Interviewer: The site has a leucine on a short helix, beside a stretch of strands. The target is the copper resistance protein CopC from a Chthoniobacterales bacterium: MSHLSALAAALTLLALQTSALAHSTLDRSEPKDGAILKELPNEIRIWFTEPIKVGLSTVEARNEAGHQIDRQDLRADKKEPVLVSLSLLPNLGVGTYRVSWTAVAQDMHVSKGSYSFRITP
The starting nanobody, numbered sequentially rather than by an antibody scheme, is: QVQLVETGGGLVQPGGSLRLSCTASGFISSNAVFTWYRQAPGKQRELVAVIHSSNGKTNYTDSVRGRFTISRDNTKNMVYLQMNSLKPEDTAVYYCNVDADDSWGQGTQVTVSS
How do they meet?

Designer: All structures and binding effects here are model predictions, with no assay behind them. The binder's CDR2 lies by that leucine, target L56, its neighbours G55 and S57, and M108. CDR1 faces target T58, E60 and T102, while CDR3 reaches T102 and V110 through K112. Each round is compared with the baseline, the best design so far.

Interviewer: What is the expected effect of V50P, in CDR2?

Designer: It is expected to diminish binding, so valine stays. Both residues rest against target L56 and M108, so the contacts don't explain it. Proline lacks a backbone NH and may disturb the binder's strand.

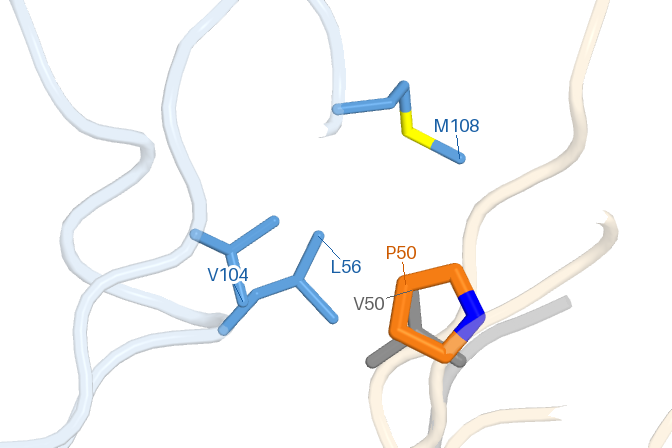
V50P near target L56, V104 and M108, with the old side chain gray, the new one orange and target residues blue. In every panel, a dashed line is a polar contact in that particular model; the discussion ignores those that don't recur across predictions.

Interviewer: Do N31L, V33I and T35V, all in CDR1, push affinity up or down?

Designer: Far down, in the prediction, and they are dropped. Binder N31 hydrogen-bonds to target T58 and E60, V33 meets T102, and T35 grazes V110. The variant cannot be placed reliably. Leucine gives up a polar side chain and isoleucine adds bulk, but no single mutation can be blamed.

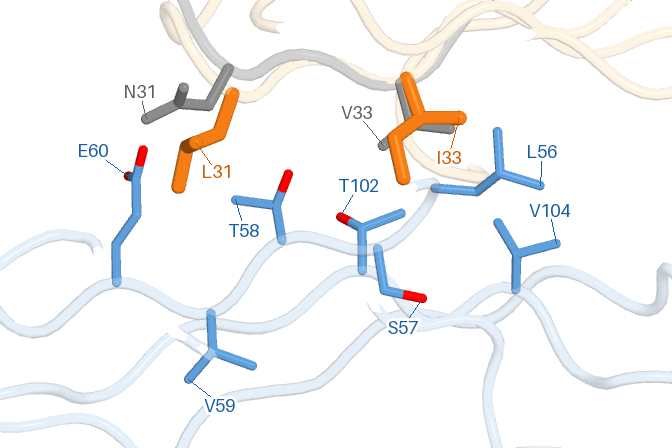
N31L and V33I overlaid on the earlier pose, near target T58, E60 and T102.

Interviewer: Suppose I introduce K57R and N59Y in CDR2, with D99Q in CDR3. What happens?

Designer: Predicted binding decreases sharply, so the start remains the baseline. The original residues touch target G55 and M108 and hydrogen-bond to T102, respectively. All three replacements are larger, which might crowd the interface, but there is no trustworthy pose to check.

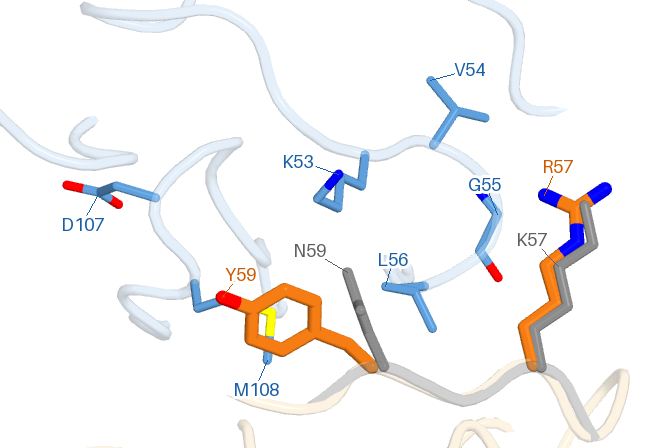
N59Y and K57R overlaid on the earlier pose, near target G55, L56 and M108.

Interviewer: If the baseline acquires H52N, in CDR2, which way does binding move?

Designer: Upward, the model predicts, and H52N is carried forward. Histidine lies against target L56 and S57, bonding to the S57 backbone and to T58. Asparagine keeps the L56 contact and bonds to the backbone of both G55 and S57. Its small amide probably fits the helix more closely. The surroundings shift too: binder V33 gains target T58 and N59 gains L56, while S29 loses its bond to E60 and N31 lets go of T58.

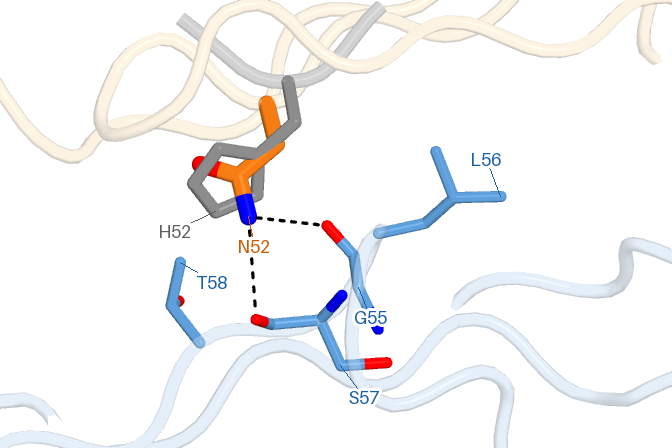
H52N beside target G55, L56, S57 and T58.

Interviewer: Would D99N count as an affinity-maturing change?

Designer: Yes, it matures predicted affinity and joins the baseline. Aspartate hydrogen-bonds to target T102, whereas asparagine only brushes T102 and K112, and binder N31 regains T58. Those contacts hardly explain the gain. Perhaps a neutral amide is easier than a charge to shield from water here.

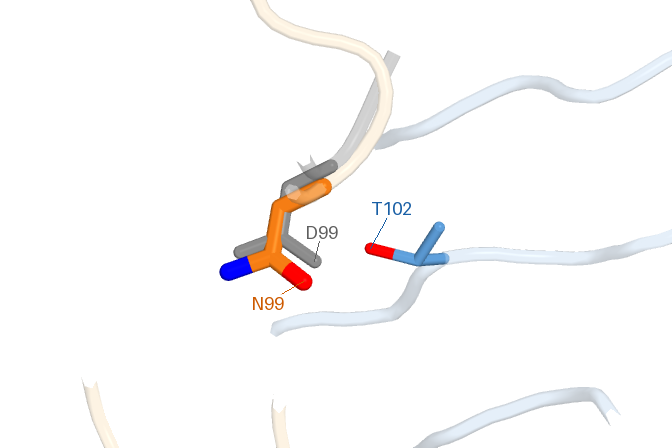
D99N beside target T102.

Interviewer: How does K57I alter the interaction?

Designer: It leaves the modelled interaction about the same, so lysine stays. Lysine lies against target G55, and isoleucine touches L56 as well. The extra hydrophobic contact brings no clear benefit, and the charge seems dispensable.

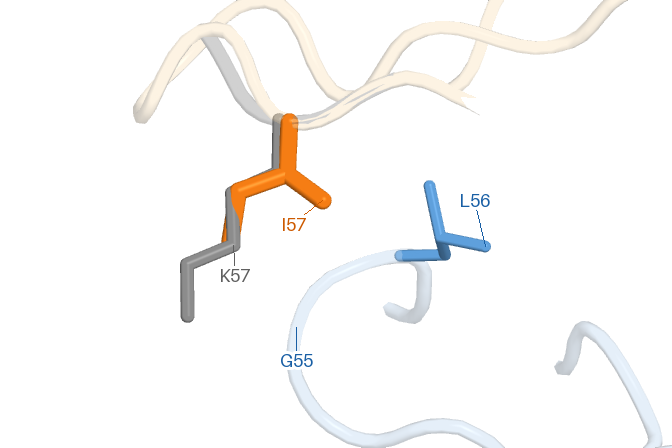
K57I beside target G55 and L56.

Interviewer: What should I expect from N52Y?

Designer: Much weaker predicted binding, so asparagine stays. It bonds to the backbone of target G55 and S57, whereas the tyrosine variant finds no convincing pose. Since histidine also fares worse than asparagine, I infer that space beside the helix is too tight to suit a ring.

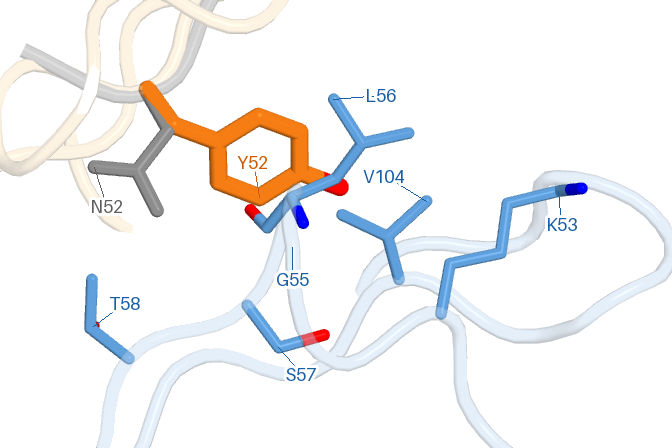
N52Y overlaid on the earlier pose, near target G55, L56, S57 and T58.

Interviewer: Do S29G, N52H and N55H together send affinity up or down?

Designer: Steeply down, by the model, and none is kept. In this baseline, binder S29 hydrogen-bonds to target E60 and R62, and glycine loses both. Binder H52 touches L56 through T58 and bonds to the S57 backbone but no longer to G55, while H55 keeps asparagine's bond to G55. Binder V50 picks up M108, but V33 loses T58 and N59 loses L56. Undoing H52N plausibly contributes, though its share is uncertain.

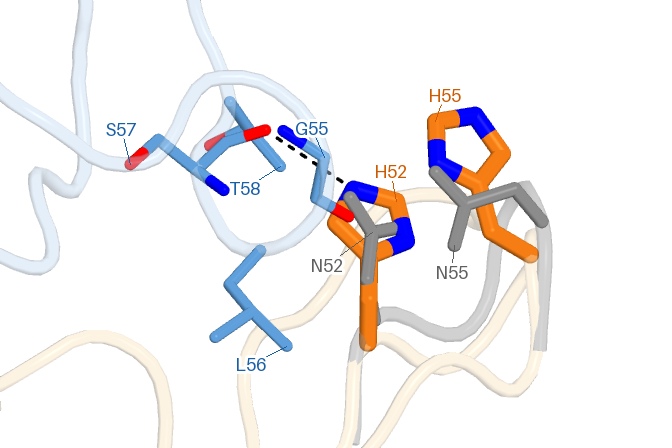
N52H and N55H beside target G55, L56, S57 and T58.

Interviewer: What happens if I introduce V50T?

Designer: Computed binding falls a long way, and valine stays. Both side chains meet target L56, so the contacts give no explanation. Threonine has nearly valine's shape but swaps a methyl for a hydroxyl, which may be costly to bury beside a leucine. Together with the proline result, that suggests a need for a nonpolar residue comfortable in a strand.

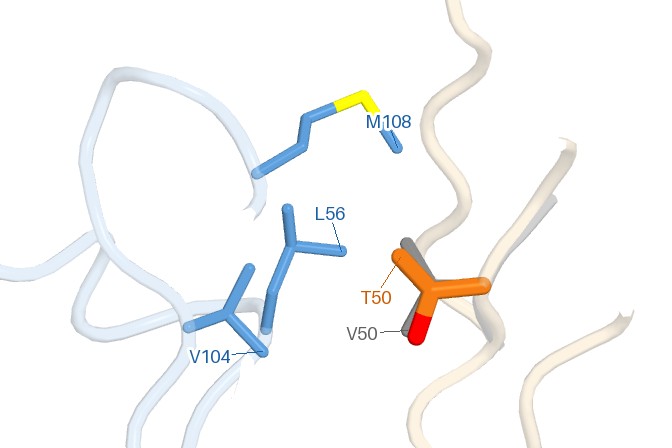
V50T near target L56, V104 and M108.

Interviewer: Where would binding go if the baseline took on N99Y?

Designer: Most likely far downward, says the prediction, so N99 remains. Tyrosine skims target T102 and K112 just as asparagine does, and binder N31 loses T58. The ring adds no real contact and may nudge the binder out of position. A small neutral residue seems to fit best.

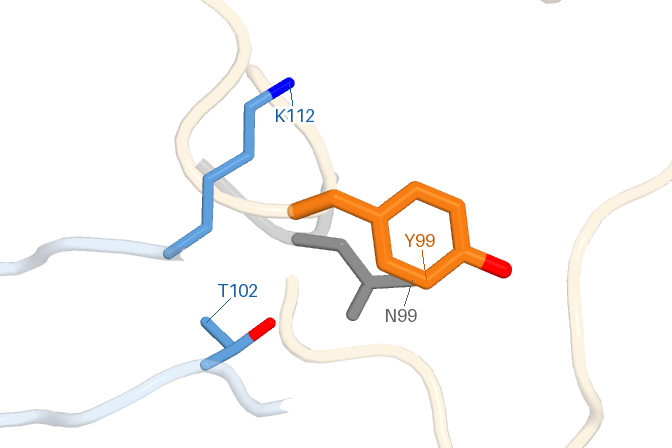
N99Y beside target T102 and K112.

Interviewer: Is N55I, in CDR2, affinity-maturing?

Designer: No, it erodes predicted affinity and is set aside. Asparagine hydrogen-bonds to the backbone of target G55, while isoleucine can only lean against it. Contact with target L56 also passes from binder N59 to K57. Glycine leaves its backbone accessible, so a polar partner probably serves it better.

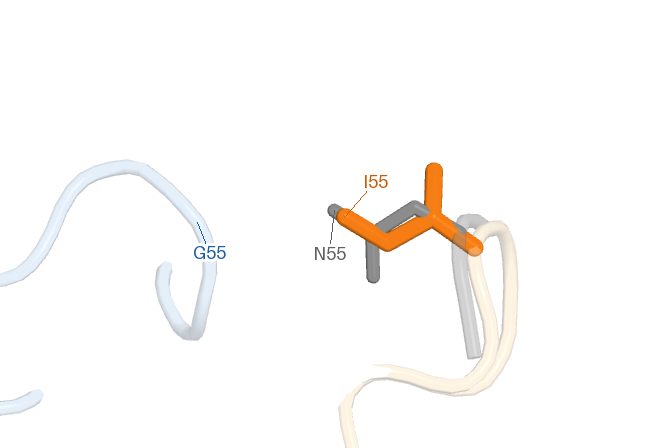
N55I beside target G55.

Interviewer: What does D101N, in CDR3, do to the interaction?

Designer: The computed interaction is essentially unaltered, and aspartate stays. Binder D101 forms a salt bridge with target K112 at the start, but now only grazes it, as does asparagine. In this baseline the bridge comes from binder D102, which may be why this charge can go.

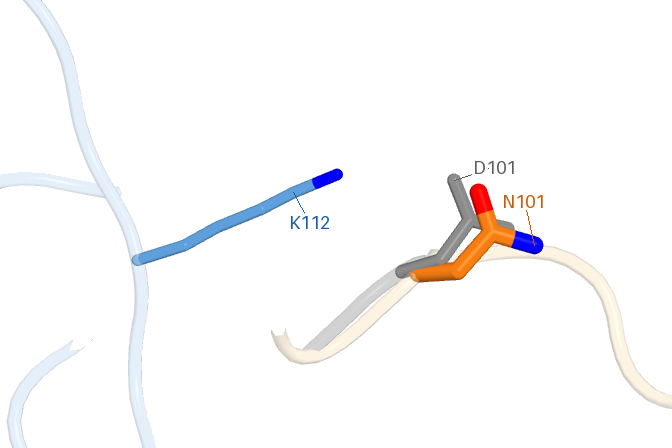
D101N beside target K112.

Interviewer: What is the expected effect of K57I, A100L and D102Y together?

Designer: They are expected to diminish binding and are not adopted. Binder I57 again adds target L56, and L100 covers the same V110, S111 and K112 as alanine. Binder Y102 gives up the salt bridge to K112 and finds no lasting contact. K57I alone makes little difference, so suspicion falls on the lost bridge or the added bulk in CDR3.

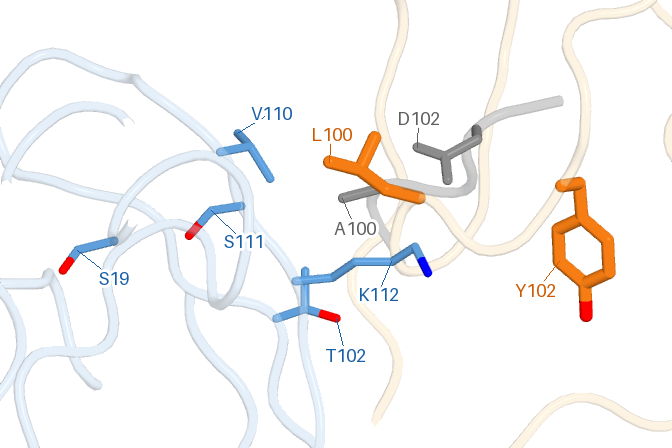
A100L and D102Y near target V110, S111 and K112.

Interviewer: Up or down with S29Y, V33I and A100I?

Designer: A long way down in predicted affinity, so the baseline holds. Binder Y29 rests on target R62 in place of serine's bonds to E60 and R62. I33 keeps T58 and T102 but loses target S57. I100 hardly reaches K112, where alanine nestles against V110 through K112. Larger side chains making fewer contacts suggest that the surfaces are held apart, though the effects can't be separated.

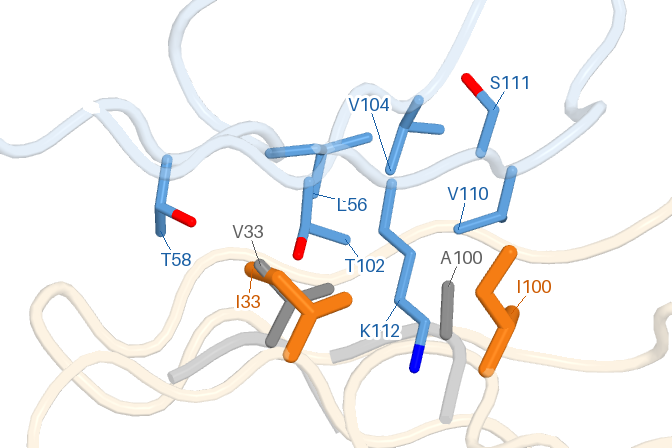
V33I and A100I near target T58, T102, V110, S111 and K112.

Interviewer: Say I introduce S29Y, N31F and D102T. What happens?

Designer: Modelled binding decreases, and these are dropped. Binder Y29 only brushes target R62, and F31 leaves T58 for Q68 and Q72. The threonine at binder position 102 cannot form a salt bridge and just skims K112. Binder V50 gains M108, but the new contacts apparently don't repay the lost polar ones.

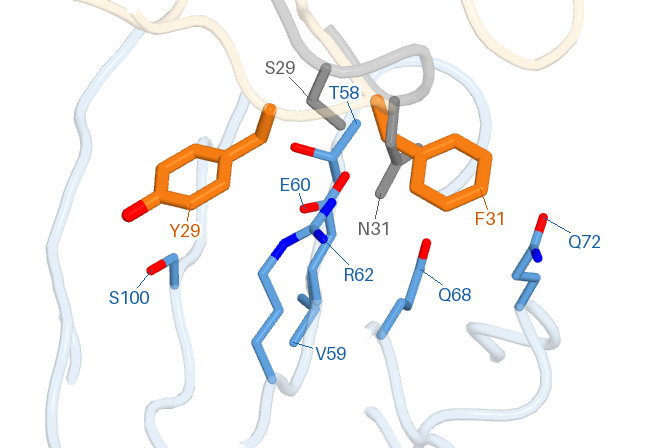
N31F and S29Y near target T58, E60, R62, Q68 and Q72.

Interviewer: And if the baseline acquires F34W in CDR1, with N55S and N59W?

Designer: Binding is predicted to move upward, and all three are carried forward. Binder position 34 has no stable target contact before or after. S55 preserves the bond to the G55 backbone. W59 meets target L56 and M108, as asparagine does, while binder V50 loses L56. A broad indole may cover those hydrophobic side chains better, but no variant isolates it, so the credit belongs to the set.

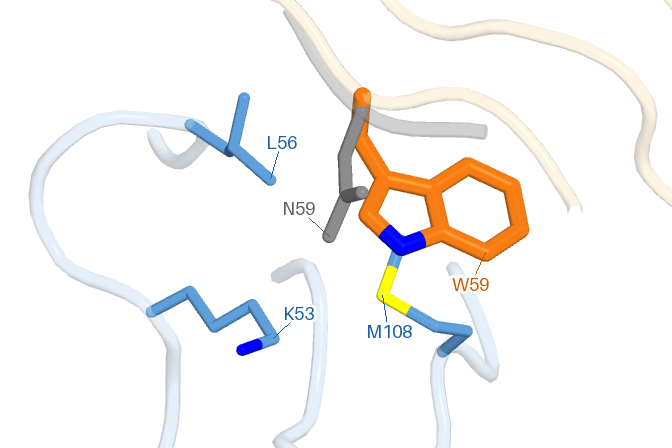
N59W near target K53, L56 and M108.

Interviewer: Would S29T, N31T and V33A mature affinity?

Designer: No, they severely erode predicted affinity and are discarded. Binder S29 bonds to target E60 and R62, N31 lies against T58, and V33 spans S57, T58 and T102. The variant has no dependable pose. Alanine could leave a gap and the branched threonines could reshape CDR1, but both are guesses.

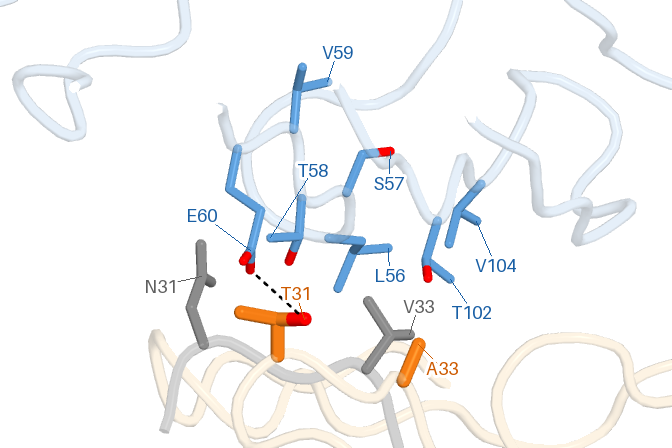
N31T and V33A overlaid on the earlier pose, near target S57, T58, E60 and T102.

Interviewer: How does N31S change the interaction?

Designer: Hardly at all in the model, so asparagine stays. It sits against target T58, which the shorter serine only just reaches. That contact seems to contribute little in this baseline.

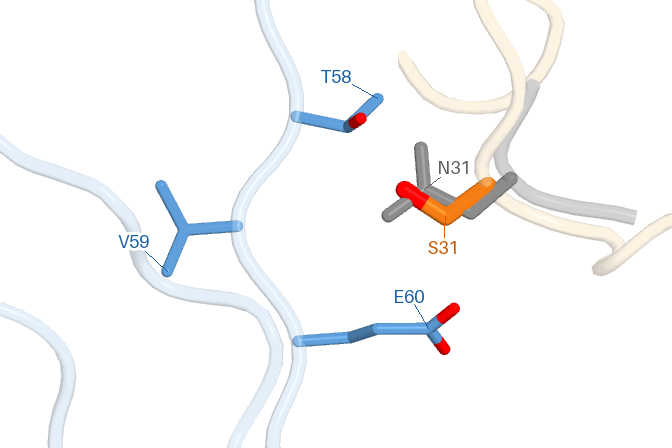
N31S near target T58, V59 and E60.

Interviewer: What is the expected effect of K57S?

Designer: No appreciable effect is expected, and lysine is retained. Serine only brushes target G55 and L56, where lysine rests on G55. Charged, hydrophobic and small polar residues have now fared alike here, suggesting a tolerant edge position.

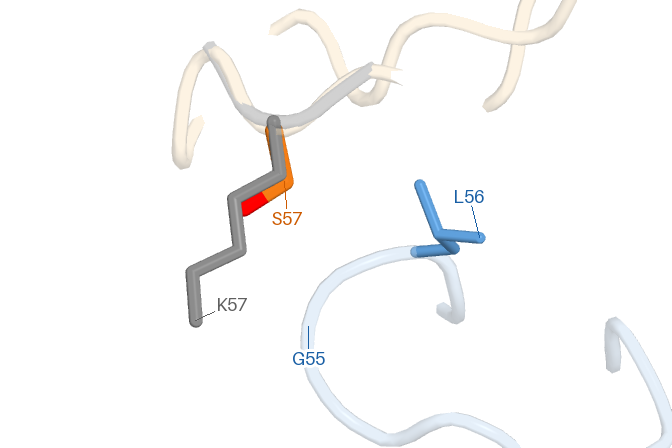
K57S beside target G55 and L56.

Interviewer: Which design comes out best overall?

Designer: The one carrying F34W, H52N, N55S, N59W and D99N. It is predicted to bind far better than the start, with a confidently modelled interface: QVQLVETGGGLVQPGGSLRLSCTASGFISSNAVWTWYRQAPGKQRELVAVINSSSGKTWYTDSVRGRFTISRDNTKNMVYLQMNSLKPEDTAVYYCNVNADDSWGQGTQVTVSS

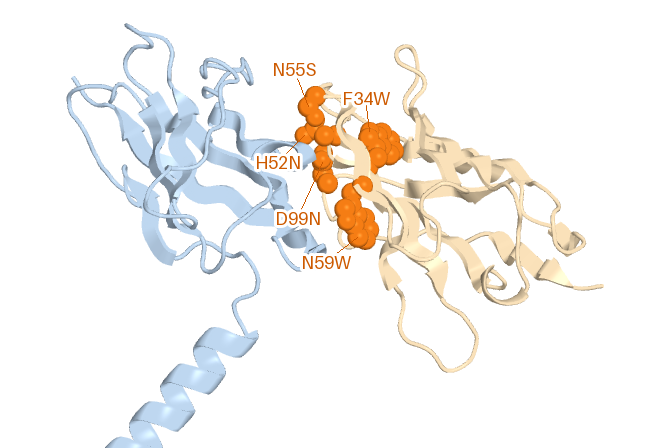
The final complex, target pale blue and binder pale orange, with side chains that differ from the start as orange spheres.

Interviewer: What does this target want from a binder?

Designer: The predictions favor small polar side chains against the helix backbone. Binder N52 bonds to target G55, L56 and S57, and serine or asparagine at binder position 55 bonds to G55. Next door they favor nonpolar cover for target L56 and M108, supplied by binder W59 and framework L47, with valine kept at 50 even though its direct contact fades.

Along the strands, the favored design has binder S29 bonding to E60 and R62, V33 against T58 and T102, a compact A100 against V110 through K112, and D102 pairing with K112. Evidence for those comes from combined mutations, so it is less certain. Binder position 99 does best with a small neutral amide, while 31, 57 and 101 tolerate the single swaps tried.

The predictions argue against rings at binder positions 52 and 99, proline or threonine at 50, and a hydrophobic side chain replacing the hydrogen bond at 55. More tentatively, they disfavor extra bulk at 29, 33 and 100, and giving up the charge at 102.